# Reading a nanobody interface, mutation by mutation

The target is an SgcJ/EcaC family oxidoreductase from Nonomuraea. The site of interest spans helical, strand and loop residues, mixing hydrophobic side chains with charged ones.

Target sequence: MSDKIRTENAASDHSASDHSASDHSASDHSASGQALSPGQGASPGTASANGEYAEIATLLTRLAEAWNAGDATAYAALFTEDADYITFDGRLTQGRDAIESSHRWLFDGPLKGSTMAAPADTRFKRLADGAVLVISTGGTTLNGQLRTSTVSFTAVRTPQGWRFASFQNTRVSH

Starting binder, a 114-residue nanobody: QVQLVESGGGLVQVGGSLRLSCVVSGSTTDPILMGWYRQAPGKRREMVADIYYDGVTRYAGSVKGRFTISRDNAKKTSYLQMNNVKPEDTGVYYCRLDAWDEYWGQGTQVTVSS

This is the structural model for those sequences.
């Protein structure tokens, strides 16, 4: 795991109660809060940017649904086989299988019963054909306490549809 | 209320050993991460070691090979075994717990004397 604490000399200021791995949020519903700014008016005869973004927004909804169901298998299936997953504390988990096993443990234990809120202010940025950066704001609630995050994904087109190739979670300080 | 109770600090001679303990009391979810930080006078608080729920550990480079962190999930306790201590290990050592919330102990002084 990366030495996140070693690169954050401000760790000596830690008295904050921010915690929890995987404080990220995806939309609970398709198209909710999506902006269609980039790629509007896509050229005739090509896949519409609105269509691609709608498909990726559906992926975000399925992510939240899997989290809310505590379904680690469904959650991990939304990632590519070799995806890079970075939690709020800087831990890197590599690969779909590792994402599944870590989330199974979390959903069976410390995050049991947590819920993921619909994302806010979701933005899409096409990086290349078949690659889209997704930035979103969301949160996770457990025992009536909300934690908010800014999250990023890289979504890529695969033969089986769009999947997330990377994820990073940054907890919003209050 | 969750409380972290550190013990085991004190005076130790250069090259010696010391074992710190941190016991979680109160009601909380299972800890995801348990760890130890330290702060020397006039310095920023720095990570020393931490241990994830699955046993994966991380260490500051300055303590690798000398310090060992462990945890007992049933007792919600973490331990820091400090071997071959050096003068630069002097400082206040803080226990950290990350469950749903992040909690800190009040700290325990470790003083390494020649």
């Amino acid at each position: 795991m990366s030495d996140k604490i070693r690169t954050e000399n401000a760790a000596s200021d830690h008295s904050a109660s921010d915690h929890s791995a995987s404080d990220h949020s995806a939309s609970d519903h398709s198209a909710s809060g999506q902006a269609l700014s980039p790629g509007q008016g896509a050229s005739p005869g090509t896949a519409s940017a609105n269509g691609e973004y709608a498909e990726i927004a559906t992926l975000l909804t399925r992510l939240a649904e899997a989290w809310n169901a505590g379904d680690a298998t469904a959650y991990a299936a939304l990632f590519t086989e070799d995806a890079d997953y970075i939690t709020f504390d800087g831990r890197l988990t590599q690969g779909r299988d590792a994402i599944e096993s870590s989330h199974r443990w979390l959903f069976d234990g410390p995050l049991k019963g947590s819920t993921m809120a619909a994302p806010a202010d979701t933005r899409f940025k096409r990086l290349a054909d078949g690659a889209v950066l997704v930035i979103s704001t969301g949160g996770t609630t457990l025992n009536g306490q909300l934690r908010t995050s800014t999250v990023s994904f890289t979504a890529v087109r695969t033969p089986q549809g769009w999947r997330f190739a990377s994820f990073q979670n940054t907890r919003v300080s209050h | 209320q969750v409380q972290l109770v550190e013990s085991g600090g004190g005076l130790v001679q250069v090259g010696g050993s010391l074992r710190l303990s941190c016991v979680v009391s109160g009601s909380t979810t299972d800890p995801i991460l348990m760890g130890w930080y330290r702060q020397a006078p006039g310095k920023r608080r720095e990570m020393v070691a931490d241990i994830y729920y699955d046993g994966v550990t991380r260490y500051a480079g300055s303590v690798k090979g000398r310090f060992t962190i462990s945890r007992d999930n049933a007792k919600k306790t973490s331990y820091l075994q400090m071997n071959n201590v050096k003068p630069e290990d002097t400082g206040v050592y803080y226990c950290r717990l990350d469950a749903w919330d992040e909690y800190w102990g009040q700290g325990t002084q470790v003083t390494v004397s020649s």

Numbering runs sequentially along each chain, not by an antibody scheme. All structures and binding effects here are computed, not observed. Each mutant is made from the best design so far and compared with it.

## 1. Position 32

Should I to T at position 32 be considered a gain-of-binding mutation?

Prediction: No, it loses binding. In CDR1, I32 rests against target L106 and P110, whereas the mutant has no reliable pose. Threonine is smaller and more polar, so it probably covers this hydrophobic patch poorly.

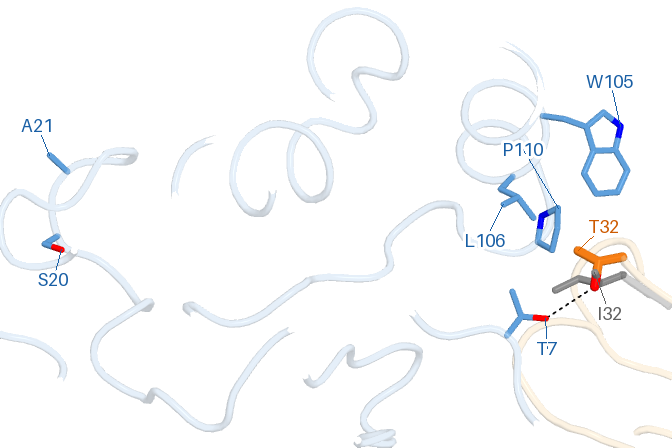
I to T at position 32 near target L106 and P110, with the old side chain gray, the new orange and target residues blue. The close-ups each come from a single predicted structure, whose polar contacts are dashed; the text follows the consensus of the predictions, so the two can differ.

## 2. Positions 52, 53 and 98

Give me a call on Y to F at position 52, Y to A at 53 and D to N at 98: keep, cut or indifferent?

Prediction: Cut; binding worsens. The CDR2 tyrosines lie against target R91 and W105 respectively, while D98 in CDR3 grazes target F88. The mutant cannot be placed with confidence. Losing the ring at 53 could matter, but no mutation is isolated.

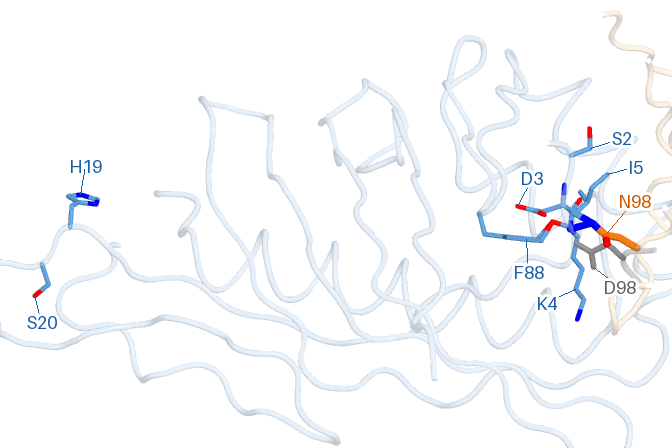
D to N at position 98, with target F88 and I5.

## 3. Positions 101 and 102

Does binding rise after D to H at position 101 and E to R at 102?

Prediction: No, it falls, and the pose is uncertain. In CDR3, D101 forms a salt bridge with target R147, while E102 has no steady partner. Removing two acids and adding a positive charge plausibly suits this arginine-bearing surface badly.

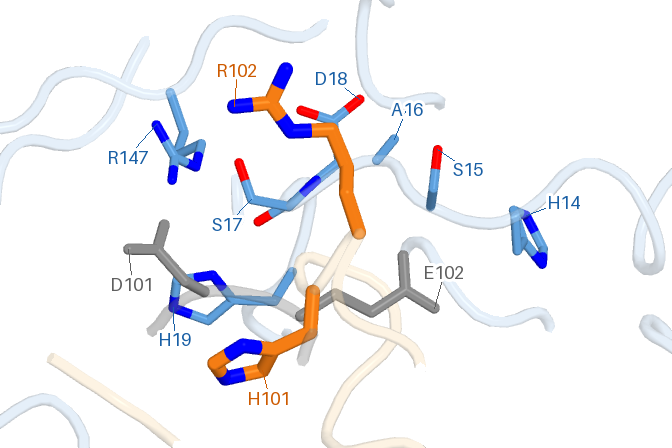
D to H at position 101 and E to R at 102, laid onto the earlier pose, with target R147.

## 4. Position 32

Does I to P at position 32 weaken binding?

Prediction: Yes, it does. No dependable pose emerges to replace isoleucine's fit against target L106 and P110. Proline is nonpolar, but its short reach and constrained backbone may be unsuitable here.

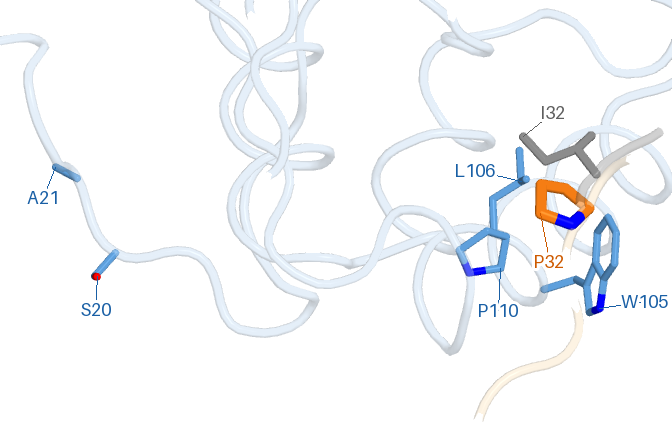
I to P at position 32, with target L106 and P110.

## 5. Positions 29, 98 and 99

Do T to M at position 29, D to I at 98 and A to P at 99 make a gain-of-binding mutant?

Prediction: No, binding is about neutral. These positions go from little or no contact to real packing: M29 on target P110, I98 on target F88 and D89, and P99 on target E8, with a backbone hydrogen bond to target R147. But the pose shifts and binder W100 leaves target L111, T140 and T141, perhaps cancelling the gains.

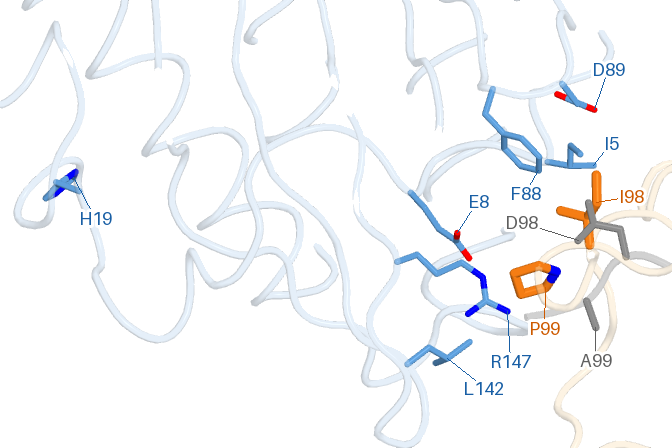
D to I at position 98 and A to P at 99, with target E8, F88, D89 and R147.

## 6. Positions 53 and 96

Keep, cut or indifferent: Y to R at position 53 with R to Q at 96?

Prediction: Cut; binding worsens, with no trustworthy pose. Y53 sits against target W105, and R96 in CDR3 only brushes target I5. A flexible, charged arginine may replace the aromatic ring poorly, though either mutation could be responsible.

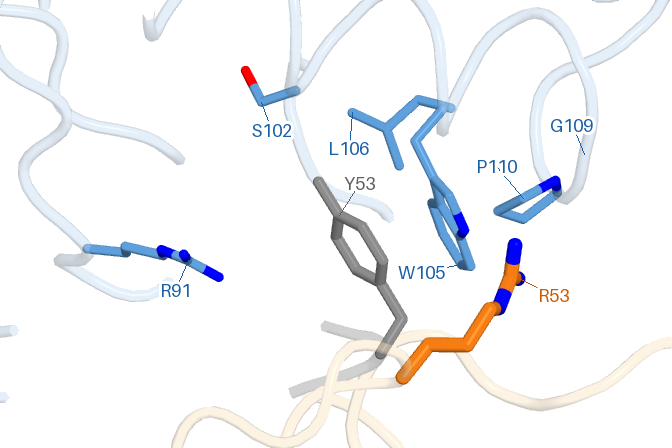
Y to R at position 53, laid onto the earlier pose, with target W105 and R91.

## 7. Position 32

Determine whether binding rises after I to L at position 32.

Prediction: No, it stays roughly flat. In a shifted pose, L32 keeps isoleucine's contact with target P110 but not with target L106. Leucine matches isoleucine in size and hydrophobicity, which may explain why it is tolerated where threonine and proline are not.

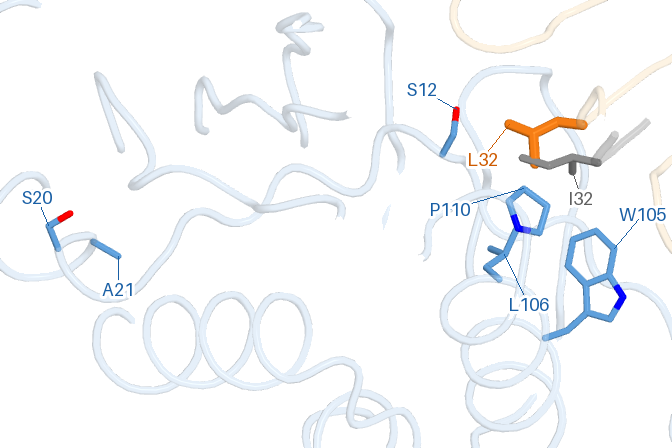
I to L at position 32, with target L106 and P110.

## 8. Positions 31, 59 and 102

Do P to E at position 31, Y to L at 59 and E to Q at 102 weaken binding?

Prediction: Yes, they do, and the pose becomes unreliable. P31 in CDR1 only skims target W105, and neither Y59 in CDR2 nor E102 has a steady partner. These contacts do not explain the loss.

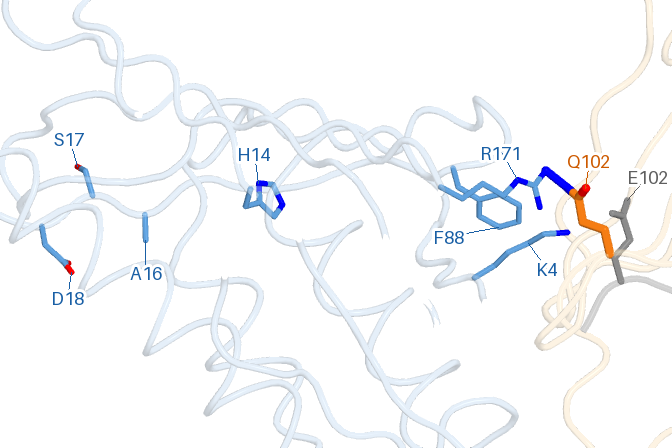
E to Q at position 102, with target F88 and R171.

## 9. Positions 53 and 59

Should Y to R at position 53 with Y to E at 59 count as a gain-of-binding mutant?

Prediction: No, it loses binding and has no convincing pose. Y59 makes no lasting target contact, so suspicion falls on removing Y53 from target W105. Every mutant lacking that ring has fared worse, although each carries other mutations too.

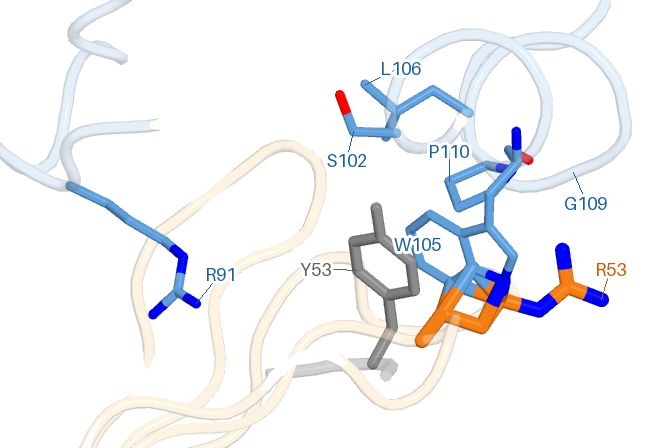
Y to R at position 53, with target W105, G109 and P110.

## 10. Position 29

Give me a call on T to S at position 29: keep, cut or indifferent?

Prediction: Indifferent; binding is essentially flat. T29 lightly touches target P110, L142 and N143; after a pose shift, S29 brushes only the last two. The lost methyl group seems to contribute little, and the starting design remains the best design so far.

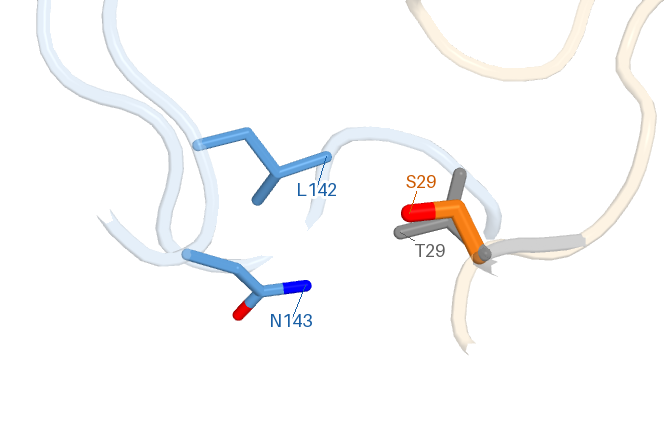
T to S at position 29, the old binder laid onto the new pose, with target L142 and N143.

## 11. Positions 33, 54 and 56

Determine whether binding rises after L to K at position 33, D to N at 54 and V to D at 56.

Prediction: Yes, it rises greatly. In CDR1, L33 only grazes target D89, but K33 forms a salt bridge with it. In CDR2, D54 gives up its salt bridge to target R91, and N54 settles against target W105. D56 takes over that bridge and packs on the arginine, which V56 hardly reaches. The shifted pose also brings binder Y53 onto target G109.

Pairing both target charges is a plausible reason, though no single mutation can claim the credit. All three carry forward.

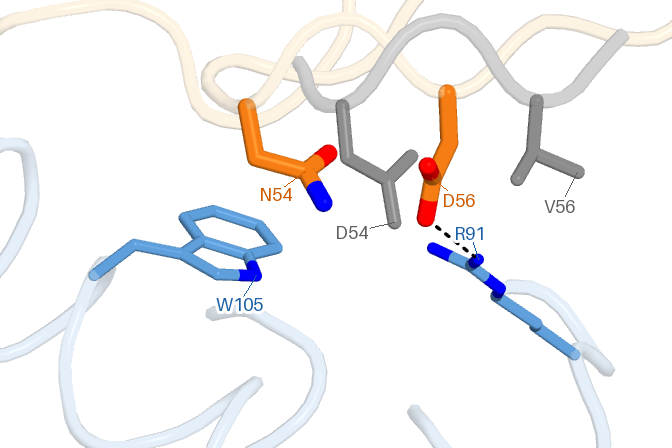
V to D at position 56 and D to N at 54, with target R91 and W105.

## 12. Position 100

Does W to Q at position 100 weaken binding?

Prediction: No, it strengthens it. In CDR3, W100 packs against target L111, T140, T141, L142, Q145 and R147. As the pose shifts, Q100 keeps the last three contacts, the hydrogen bond to the target Q145 backbone and its own backbone bond to target R147. It adds a hydrogen bond to the target T140 backbone.

A slim amide may suit these exposed backbone groups better than a bulky ring. Q100 carries forward.

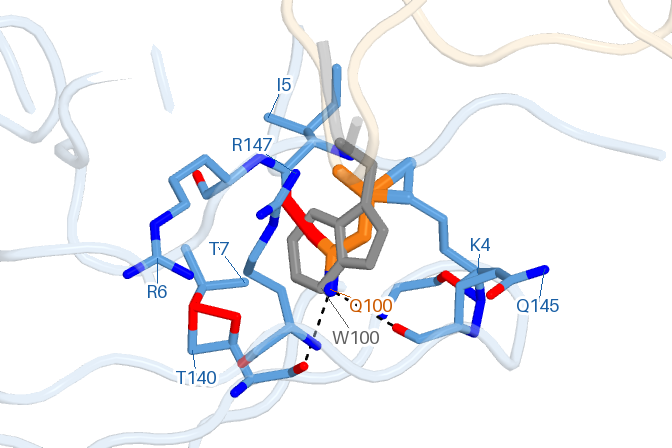
W to Q at position 100, with target T140, L142, Q145 and R147.

## 13. Position 32

Is I to K at position 32 a gain-of-binding mutation?

Prediction: No, it loses a great deal of binding, and no credible pose remains. Lysine puts a charge where isoleucine meets target L106 and P110, and burying it there is probably costly.

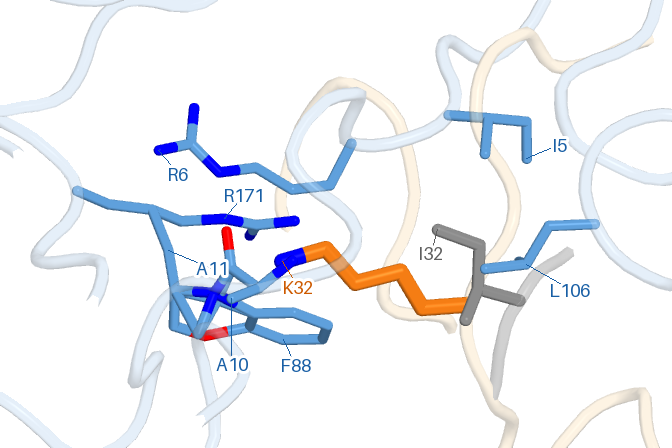
I to K at position 32, laid onto the earlier pose, with target F88 and L106.

## 14. Position 98

Keep, cut or indifferent: D to K at position 98?

Prediction: Cut; binding worsens sharply. D98 by now packs against target F88, whereas K98 finds no steady partner. The pose shifts, breaking binder K33's salt bridge to target D89 and binder Q100's hydrogen bond to target T140. A positive charge may be unwelcome with target R171 nearby.

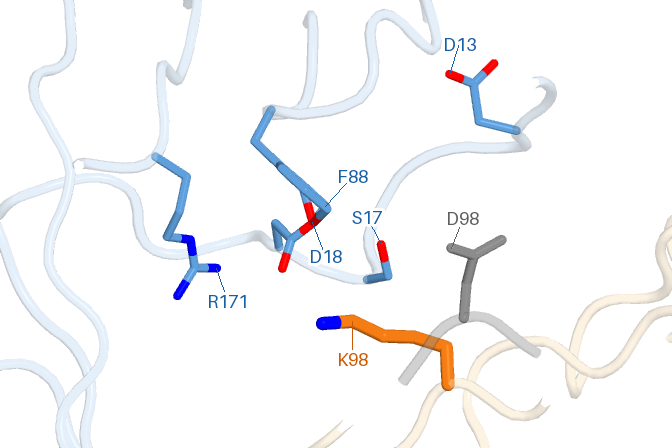
D to K at position 98, with target F88 and R171.

## 15. Positions 28 and 56

Does binding rise after T to D at position 28 and D to T at 56?

Prediction: No, it stays about flat. In CDR1, D28 brushes target N143, where T28 has no steady contact. T56 loses the salt bridge and most contact with target R91. In the shifted pose, binder D50 bridges to that arginine instead, perhaps compensating, although the like charges of binder K33 and R58 also draw close to it. Neither mutation is kept.

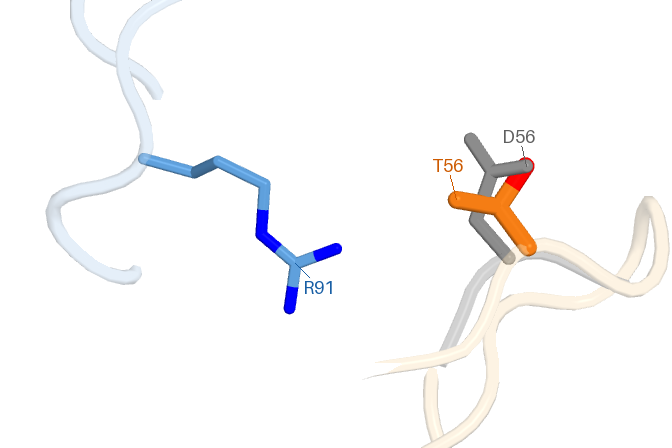
D to T at position 56, with target R91.

## 16. Positions 98 and 99

Do D to W at position 98 and A to S at 99 weaken binding?

Prediction: No, they strengthen it. W98 keeps aspartate's packing on target F88 while offering a broad aromatic face. A99 scarcely meets target R171, but in the shifted pose S99 hydrogen-bonds to it through the binder's backbone. Either mutation may help, and both carry forward.

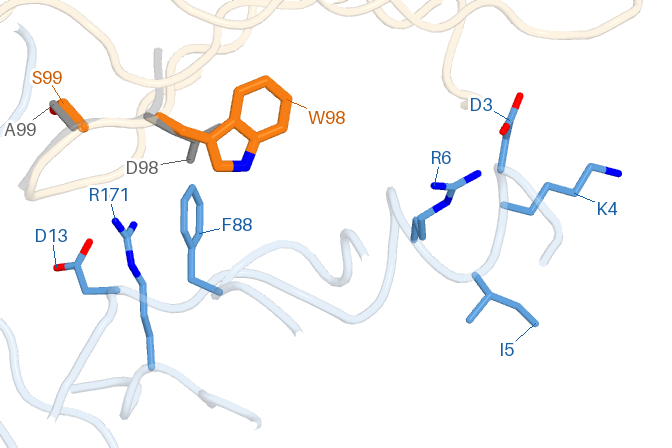
D to W at position 98 and A to S at 99, with target F88 and R171.

## What this target wants

The best design overall combines K33, N54, D56, W98, S99 and Q100. It is predicted to bind far better than the start, with a confidently modelled interface.

Final sequence: QVQLVESGGGLVQVGGSLRLSCVVSGSTTDPIKMGWYRQAPGKRREMVADIYYNGDTRYAGSVKGRFTISRDNAKKTSYLQMNNVKPEDTGVYYCRLWSQDEYWGQGTQVTVSS

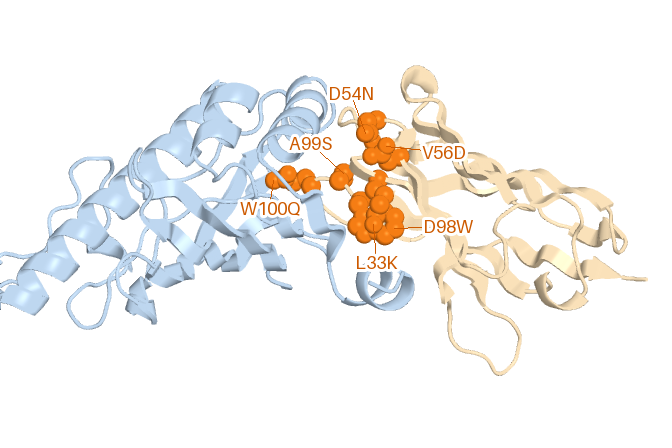
The final complex, target pale blue and binder pale orange, with side chains that differ from the start as orange spheres.

The predictions favor a sizeable aliphatic residue at binder position 32, against target F88, L106 and P110. Aromatic rings appear to suit binder positions 52 and 53 beside target W105, and 98 beside target F88, though these were tested only in combinations.

They also favor complementary charges: binder K33 for target D89, D101 for target R147 and E102 for target R171. Target R91 seems to want an acid, supplied by binder D56, although D50 can apparently stand in. At binder position 100, glutamine that hydrogen-bonds to the target backbone is preferred over tryptophan.

The modelled outcomes argue against threonine, proline or lysine at binder position 32, lysine at 98 and, less certainly, removing the ring at 53 or the acids at 101 and 102.